# Nanobody variants against Arabidopsis SKIP19

SKIP19 is an F-box protein from Arabidopsis thaliana. The site considered here was a mostly helical surface with a few loop residues.

Target sequence: MASSSSPPAAMEVGESTNWTELPPELTSAILHRLGAIEILENAQKVCRSWRRVCKDPSMWRKIDMHNLGDLDDMDYNLEIMCRHAVDRSQGGLVDIGIWYFGTVDLLNYIAHRSSNLRSLRLIRCSQITDDGFVEAVVKLPLEELELSYCSFSVESLRVVGQCCLNMKTLKLNKHPQKENDDDALAIAETMPKLRHLQLCGNGLSDTGLNAILDNCSNLEHLDLRRCFNVNLVGDLQKRCFESVKVVRHPNDSIHDIDIGSSEDEDPYDFSDIDLMSGDDDFEGYYDFSGASDFSDYDQFDF

Starting nanobody: QVQLQESGGGLVQAGGSLRLSCAASHREFKYYTMGWYRQAPGKEREFVATISRSGSTNYADSVKGRFTISRDNAKNTVYLQMNSLKPEDTAVYYCAADFSDTVEDFDYWGQGTQVTVSS

Computed backbone of the complex, before any changes:
């Protein structure tokens, strides 16, 4: 669901099903499908039973702060809302995703309160400095990191790999880049335990890819979509398919990356927005996103 | 976390007045609904007053006309002006804050301040 809250496993089957009287376990199952904003602004206000479930720390083990990036039009502050959600986790937070509004202060708030955080996803968060990012995350036991359309340096990536020794999943998505192997080499040097690697839009060449294959022997999934400097043919293609169970090719569809989950996703990328007008103020964004991506565009401000 | 500190409680004669203050730790106090609750010995904690982010107020019937809640967002402080106090107003008064506009199950609570109204 969650369309009009028709729960898939409702035990009470009648024309007058009262969602406010569902057993807590069933209410929890329904509410786990909602993002943090929907819970805090709407679901917890439905009735006392729903509010109790929404206050249970188990509801906040995973926090999804997905939003459309229209931060100025809201009656509330997403950073403060996120801090509130983190407080509700009572130290049990293991997975958090933040779109657009992330700051160094917010990362520090999360890191100080979430010592068991395993998964951090930052999407289009342009306000976080390299030093602030590194300081916040190197003490966390991360196993999954997503940095999508963010502008962190390769040195920050290398330090994270050196400090987060159990990294299993890395998603490092950018607008298509000019040839550059720096990210691939940093990954190969520091993240030998990777099982899943997504490098959409990366500038790596065949050389960088071979370095990854040489050093990341546990890879099961490799996503090279929009890596237009990789020529996945011949010996290299054979090597990939012998070493890695699932490989996505440079020209494969990117629907799920550009707009998030196929069902809920706005075409974010613009978020999907027509972020493309370059020298215009179109890009409010490009000083946000991976800089190389936008090296082909003039700066654009939304 | 939001931390709340009440002050202004004390002993007062019936018919008197007290003003309670609650200072909140910084973090965009203006985004929080604030409230006052009280708990007399042997009774459940009961609602007294709330003030929303926009300044809208609600009061328990037992205090309407006698108590006034207000907030000063620049000072991160909420107040409860209590006039015409009665012995049945004797209780520990708690400040509460919540991010949402709900008036129930506030997430953050102060330690409380004692108000005693002598006959």
């Amino acid at each position: 669901m969650a369309s009009s809250s028709s729960p898939p496993a409702a035990m009470e089957v009648g024309e007058s099903t009262n969602w406010t009287e569902l057993p807590p376990e069933l209410t929890s199952a329904i509410l786990h499908r909602l993002g943090a904003i929907e819970i805090l602004e709407n679901a917890q206000k439905v009735c006392r039973s729903w509010r109790r479930v929404c206050k249970d720390p188990s509801m906040w083990r995973k926090i999804d702060m997905h939003n459309l990036g229209d931060l100025d039009d809201m009656d509330y502050n997403l950073e403060i809302m996120c801090r509130h959600a983190v407080d509700r986790s009572q130290g049990g937070l293991v997975d958090i995703g933040i779109w657009y509004f992330g700051t160094v202060d917010l990362l520090n708030y999360i890191a100080h309160r979430s010592s068991n955080l395993r998964s951090l996803r930052l999407i289009r968060c342009s306000q976080i400095t390299d030093d602030g990012f590194v300081e916040a995350v190197v003490k966390l036991p991360l196993e999954e990191l997503e940095l999508s359309y963010c502008s962190f340096s390769v040195e920050s990536l290398r330090v994270v790999g050196q400090c987060c020794l159990n990294m299993k999943t890395l998603k490092l998505n950018k607008h298509p880049q000019k040839e550059n192997d720096d990210d691939a080499l940093a990954i190969a040097e520091t993240m030998p335990k990777l099982r899943h690697l997504q490098l959409c839009g990366n500038g790596l060449s065949d050389t960088g890819l071979n370095a990854i294959l040489d050093n990341c022997s546990n890879l099961e999934h490799l996503d090279l979509r929009r890596c237009f400097n990789v020529n996945l043919v011949g010996d290299l293609q054979k090597r990939c398919f012998e070493s890695v169970k699932v490989v996505r090719h440079p020209n494969d569809s990117i629907h799920d990356i550009d707009i998030g989950s196929s069902e809920d996703e706005d075409p974010y990328d613009f978020s999907d927005i027509d972020l493309m007008s370059g020298d215009d103020d179109f890009e409010g964004y490009y000083d946000f996103s991976g800089a190389s991506d936008f090296s082909d565009y003039d700066q654009f401000d939304f | 976390q939001v931390q709340l500190q009440e002050s202004g409680g004390g002993l007062v004669q019936a018919g008197g007045s007290l003003r309670l203050s609650c200072a909140a730790s910084h973090r965009e106090f203006k985004y929080y609904t604030m409230g006052w609750y009280r708990q007399a010995p042997g009774k459940e904690r009961e609602f007294v007053a709330t003030i929303s982010r926009s300044g809208s107020t609600n009061y328990a019937d037992s205090v309407k006309g006698r108590f006034t809640i207000s907030r000063d967002n620049a000072k991160n402080t909420v107040y409860l002006q209590m006039n015409s106090l009665k012995p049945e107003d004797t209780a520990v008064y708690y400040c509460a804050a919540d991010f949402s506009d709900t008036v129930e199950d506030f997430d953050y609570w102060g330690q409380g301040t004692q108000v005693t109204v002598s006959s």

All structures and binding outcomes were computed, not measured. Numbering is sequential along each chain and follows no antibody scheme. The starting nanobody, which had no reliable pose on the target, served as the current lead until displaced.

## 1. Y to L at position 31, F to Y at position 99

Neither Y31 in CDR1 nor F99 in CDR3 had assignable contacts. The predicted effect of the edits was about neutral for binding. The mutant also lacked a dependable pose, so it revealed little about either position.

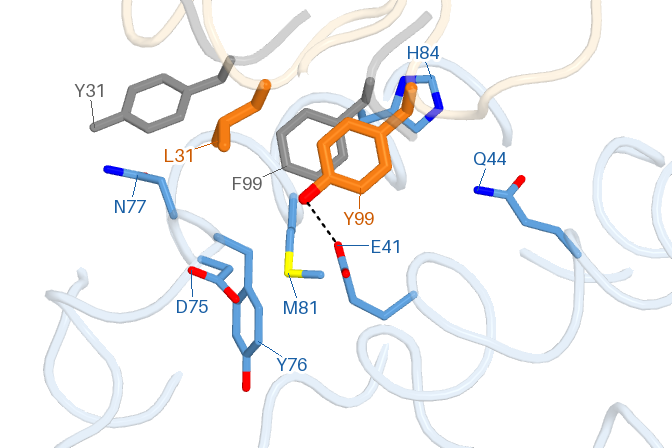
Edits Y31L and F99Y near target Y76 and H84, with old side chains gray, new ones orange and target residues blue. Throughout, dashed lines are the polar contacts of just the one model drawn; a bond that most other predictions lack is treated as absent in the text.

## 2. S to G at position 100

The partners of S100 in CDR3 were likewise unknown. With glycine, predicted recognition roughly equalled that of the current lead. Removing the side chain left the pose unresolved.

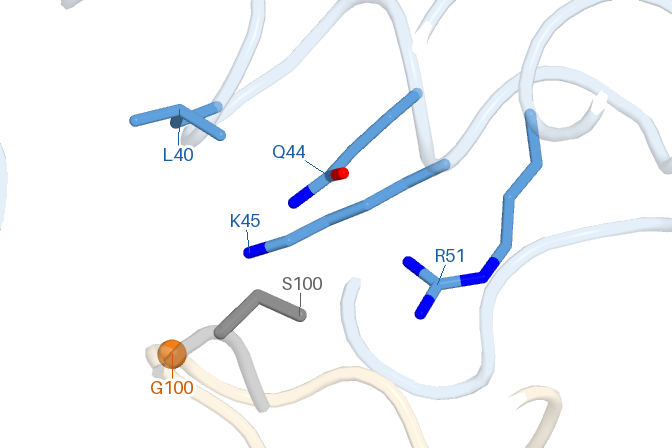
Edit S100G near target Q44, K45 and R51.

## 3. D to W at position 107

D107, late in CDR3, could not be placed against the target. Tryptophan left the binder on par with the current lead in expected binding. Its ring rested against target K55, H84, D87, R88 and Q90, but these contacts brought no clear gain and the edit was dropped.

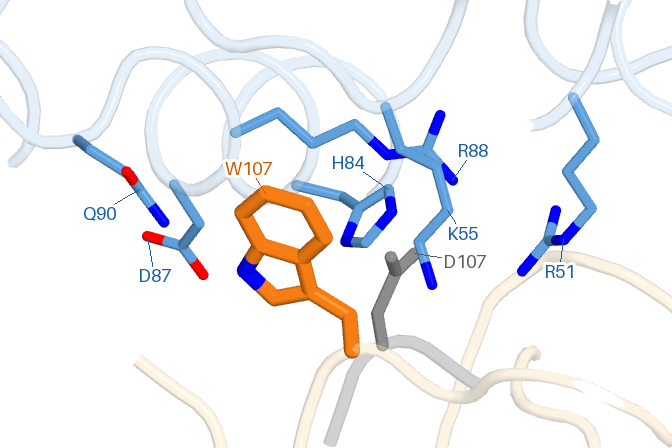
Edit D107W near target K55, H84 and R88.

## 4. F to W at position 99, V to Y at position 103

Neither CDR3 residue had established partners. The predicted effect was highly favorable for binding, and this mutant became the current lead.

W99 nestled against target L40, I80, M81 and H84 and hydrogen-bonded to E41, while binder Y103 made no lasting contact. An indole plausibly suited this patch by offering a broad nonpolar face and a hydrogen-bond donor, though neither edit was tested alone.

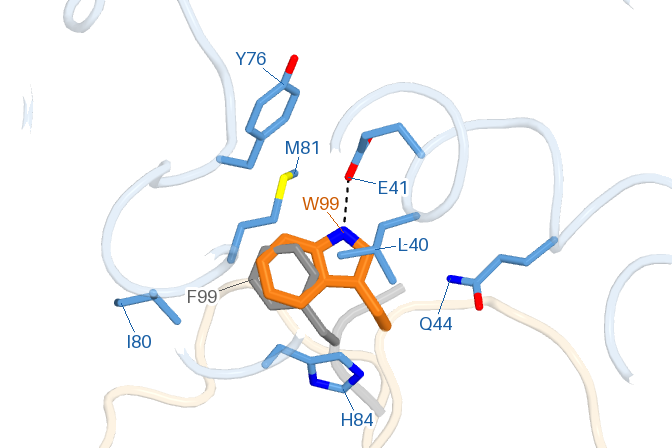
Edit F99W near target L40, E41, I80 and M81.

## 5. S to Q at position 100

S100 now lay against target Q44. With glutamine, predicted recognition was far poorer than in the current lead. Q100 hydrogen-bonded to target E41, but the binder moved, and its R27 lost target I80, R83 and D87. New contacts from binder Q1, H26 and E28 apparently did not compensate.

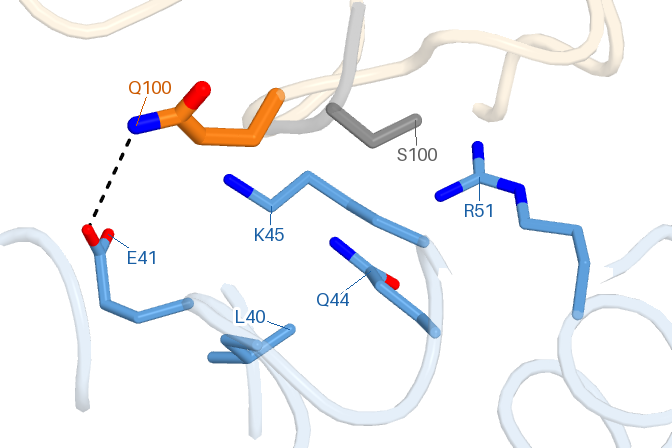
Edit S100Q near target E41, Q44 and K45.

## 6. Y to L at position 31

Y31 covered target D75, Y76, N77 and I80. Leucine made the binder far inferior to the current lead in modelled binding. It no longer reached target D75, the pose changed, and binder R27 again lost its salt bridge and packing. The broad ring probably helped hold CDR1 in place once there was a pose to preserve.

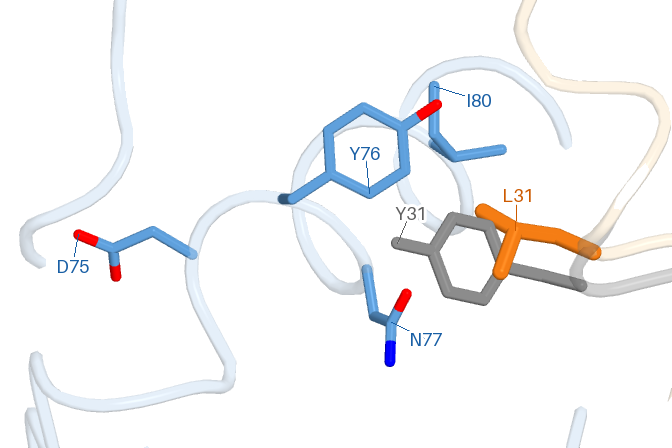
Edit Y31L near target D75, Y76, N77 and I80.

## 7. Y to M at position 32

Y32 in CDR1 leaned on target H84 and hydrogen-bonded to it. The computed effect was strongly unfavorable for binding. No reliable pose remained, suggesting that flexible methionine could not stand in for the ring and hydroxyl.

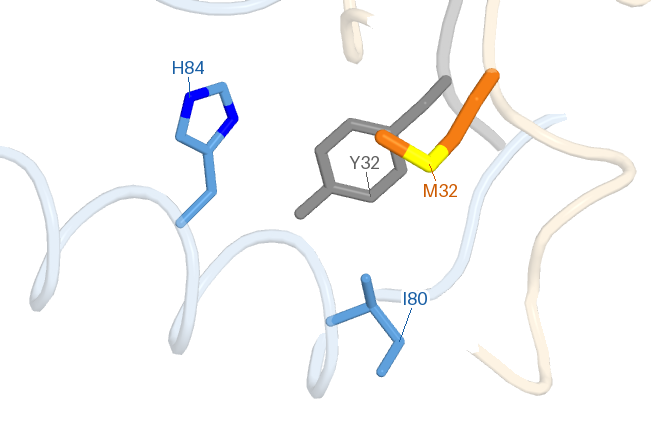
Edit Y32M near target I80 and H84.

## 8. S to D at position 100

S100 still touched target Q44. With aspartate, predicted recognition improved over the current lead, and the edit was kept.

D100 formed a salt bridge and a backbone hydrogen bond with target K45. Binder D98 gained a bridge to target K55 and binder Y103 reached target K45 and C47, although binder E104 lost target R48. A short acid seemed to suit the nearby lysine without the displacement seen with glutamine.

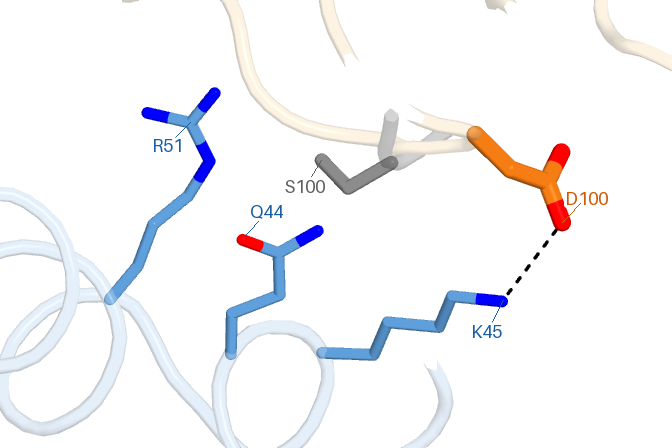
Edit S100D near target Q44, K45 and R51.

## 9. Y to L at position 31, D to Q at position 98, D to N at position 101

Y31 spanned target D75 to N77 and I80. In CDR3, D98 formed salt bridges with target R51, K55 and R88 and a hydrogen bond with H84, while binder D101 paired with target R51. The mutant fell far below the current lead in predicted binding.

L31 kept only target N77 and I80, and Q98 only hydrogen-bonded to target R51. N101 touched target R51 and bonded to the Q44 backbone. Lost charge pairing probably hurt, but the leucine had been very costly alone, so the acids' share was uncertain.

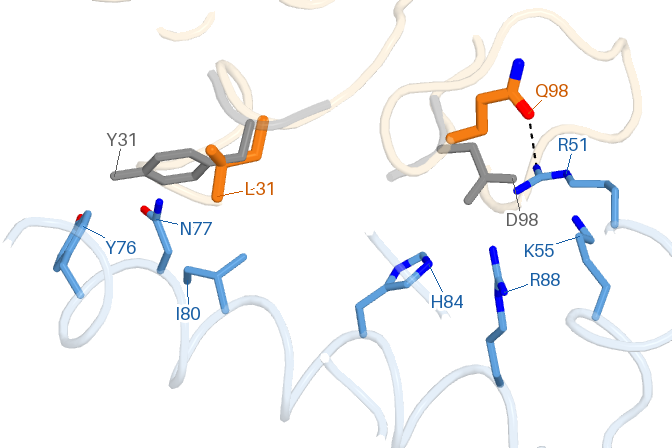
Edits Y31L and D98Q near target R51, K55, N77 and I80.

## 10. R to E at position 27, W to H at position 99, Y to E at position 103

R27 in CDR1 bridged to target D87 and contacted I80, R83 and Y109. W99 occupied the target's nonpolar patch, and Y103 lay along target K45, C47, R48 and R51. The predicted effect was strongly unfavorable for binding. The mutant could not be placed with confidence. Charge reversal and reduced aromatic surface were both plausible causes and could not be separated.

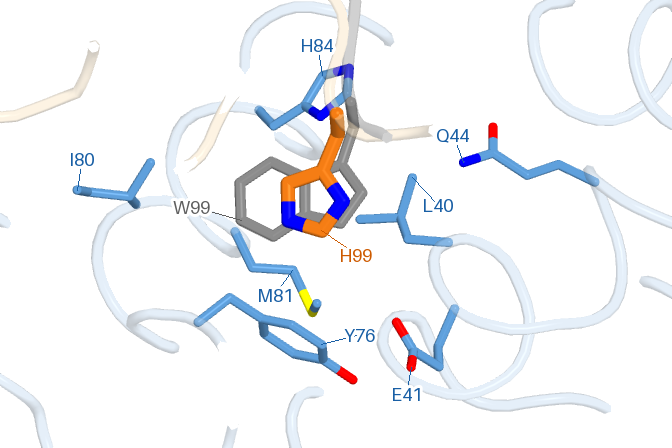
Edit W99H near target L40, E41, I80 and M81.

## 11. H to E at position 26, D to T at position 101, T to P at position 102

H26 in CDR1 and T102 in CDR3 had no stable partners, while D101 bridged to target R51. Predicted recognition improved over the current lead, and all three edits were carried forward.

E26 paired with target R83 and touched Y109. T101 held target R51 through a hydrogen bond, P102 met target K45, and binder E104 regained its bridge to target R48. The added salt bridges or a proline-stiffened loop may have helped, but no edit was isolated.

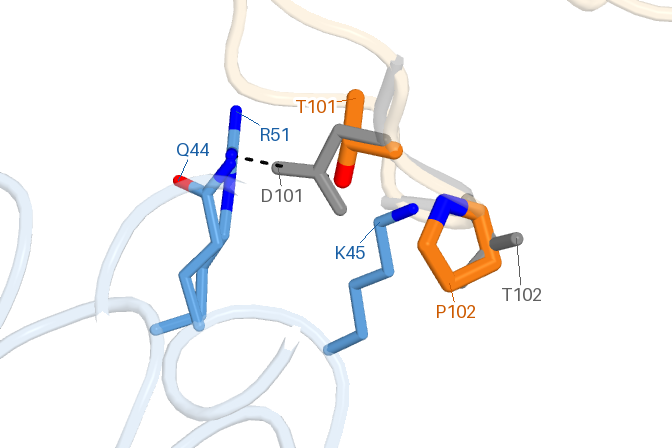
Edits D101T and T102P near target Q44, K45 and R51.

## 12. Y to V at position 108

Y108, at the end of CDR3, touched and hydrogen-bonded to target H84 and D87. Valine left expected binding on par with the current lead and was not kept. V108 had no persistent contact, and binder E26 lost its salt bridge. New contacts from binder Q1 to target D87 and Y109 may have offset the losses.

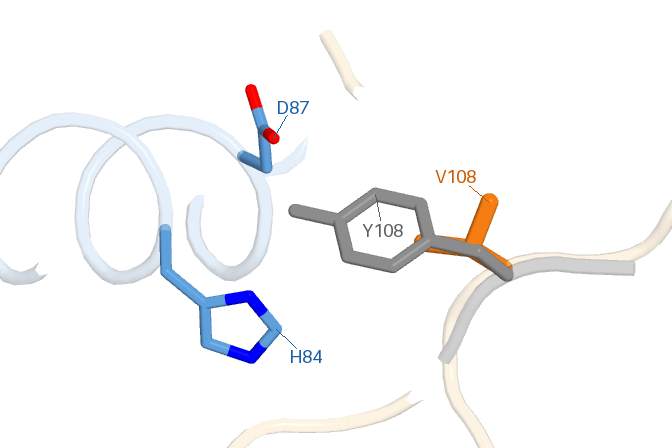
Edit Y108V near target H84 and D87.

## 13. D to H at position 100, Y to W at position 103

D100 paired with target K45. Y103 bonded to the backbone of target K45 and C47 and lay against both, along with R48 and R51. The predicted effect was about neutral for binding, so the current lead stayed.

H100 hydrogen-bonded to target K45, while W103 preserved the packing and bonded to the target's Q44 backbone. Position 100 therefore appeared not to require a charge, at least alongside this tryptophan.

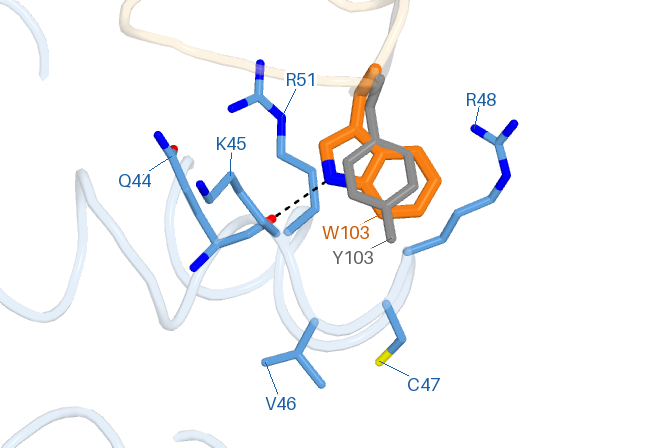
Edit Y103W near target Q44, K45, C47 and R48.

## 14. Y to Q at position 103, F to R at position 106

Y103 lay across target K45, C47, R48 and R51, while F106 in CDR3 only grazed target R51 and K55. Predicted recognition was poorer than in the current lead, which was retained.

Q103 touched only target R51, R106 brushed target K55, and binder D98 and T101 lost their bonds to target R51. Losing the ring at 103 may have hurt, as may adding arginine beside a basic surface.

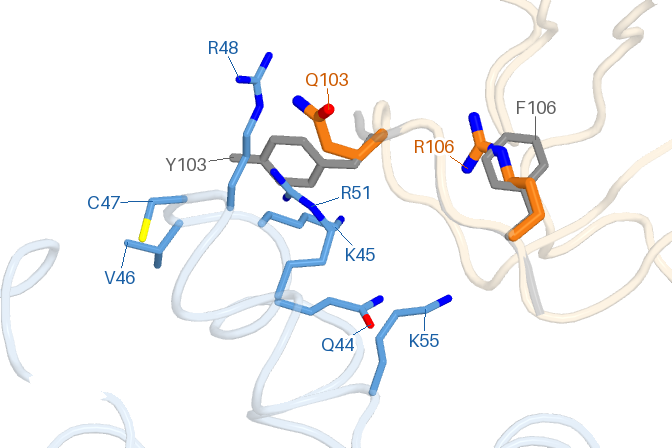
Edits Y103Q and F106R near target K45, R51 and K55.

## The overall best design and what the predictions favored

The mutant from section 11 ranked highest, far above the start in predicted binding and with a confidently modelled interface. It carried E26, W99, D100, T101, P102 and Y103.

Final sequence: QVQLQESGGGLVQAGGSLRLSCAASEREFKYYTMGWYRQAPGKEREFVATISRSGSTNYADSVKGRFTISRDNAKNTVYLQMNSLKPEDTAVYYCAADWDTPYEDFDYWGQGTQVTVSS

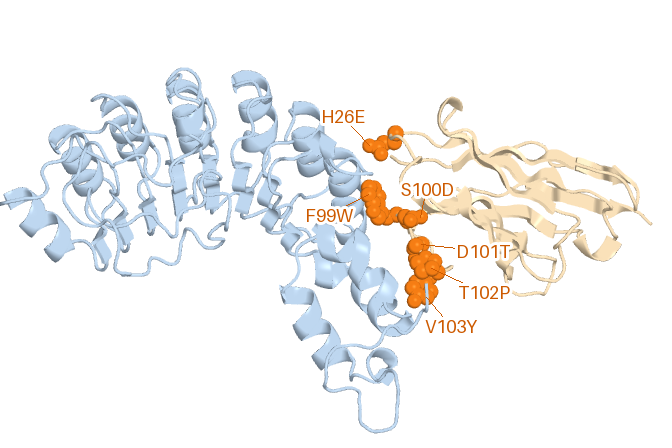
The whole final complex, with the target pale blue, the binder pale orange and side chains that differ from the start as orange spheres.

The predictions favored an aromatic core on the binder: W99 on the nonpolar patch around target I80 and M81, Y31 on the target's D75 to N77 loop, Y32 at target H84, and a large ring at 103 beside target C47.

Around that core, they favored complementary charges. Binder D98, D100, E104, D105 and D107 faced the target's basic K45, R48, R51, K55 and R88. Binder E26, R27 and R53 paired with target R83, D87 and E41, respectively. Most of these pairings were never tested individually, and binder position 108 tolerated valine.

The clearest binder edits to avoid were leucine at 31, methionine at 32 and glutamine at 100. Combined edits also argued for caution in reversing the charge at 27, neutralizing 98, shrinking 99 or 103, or placing arginine at 106.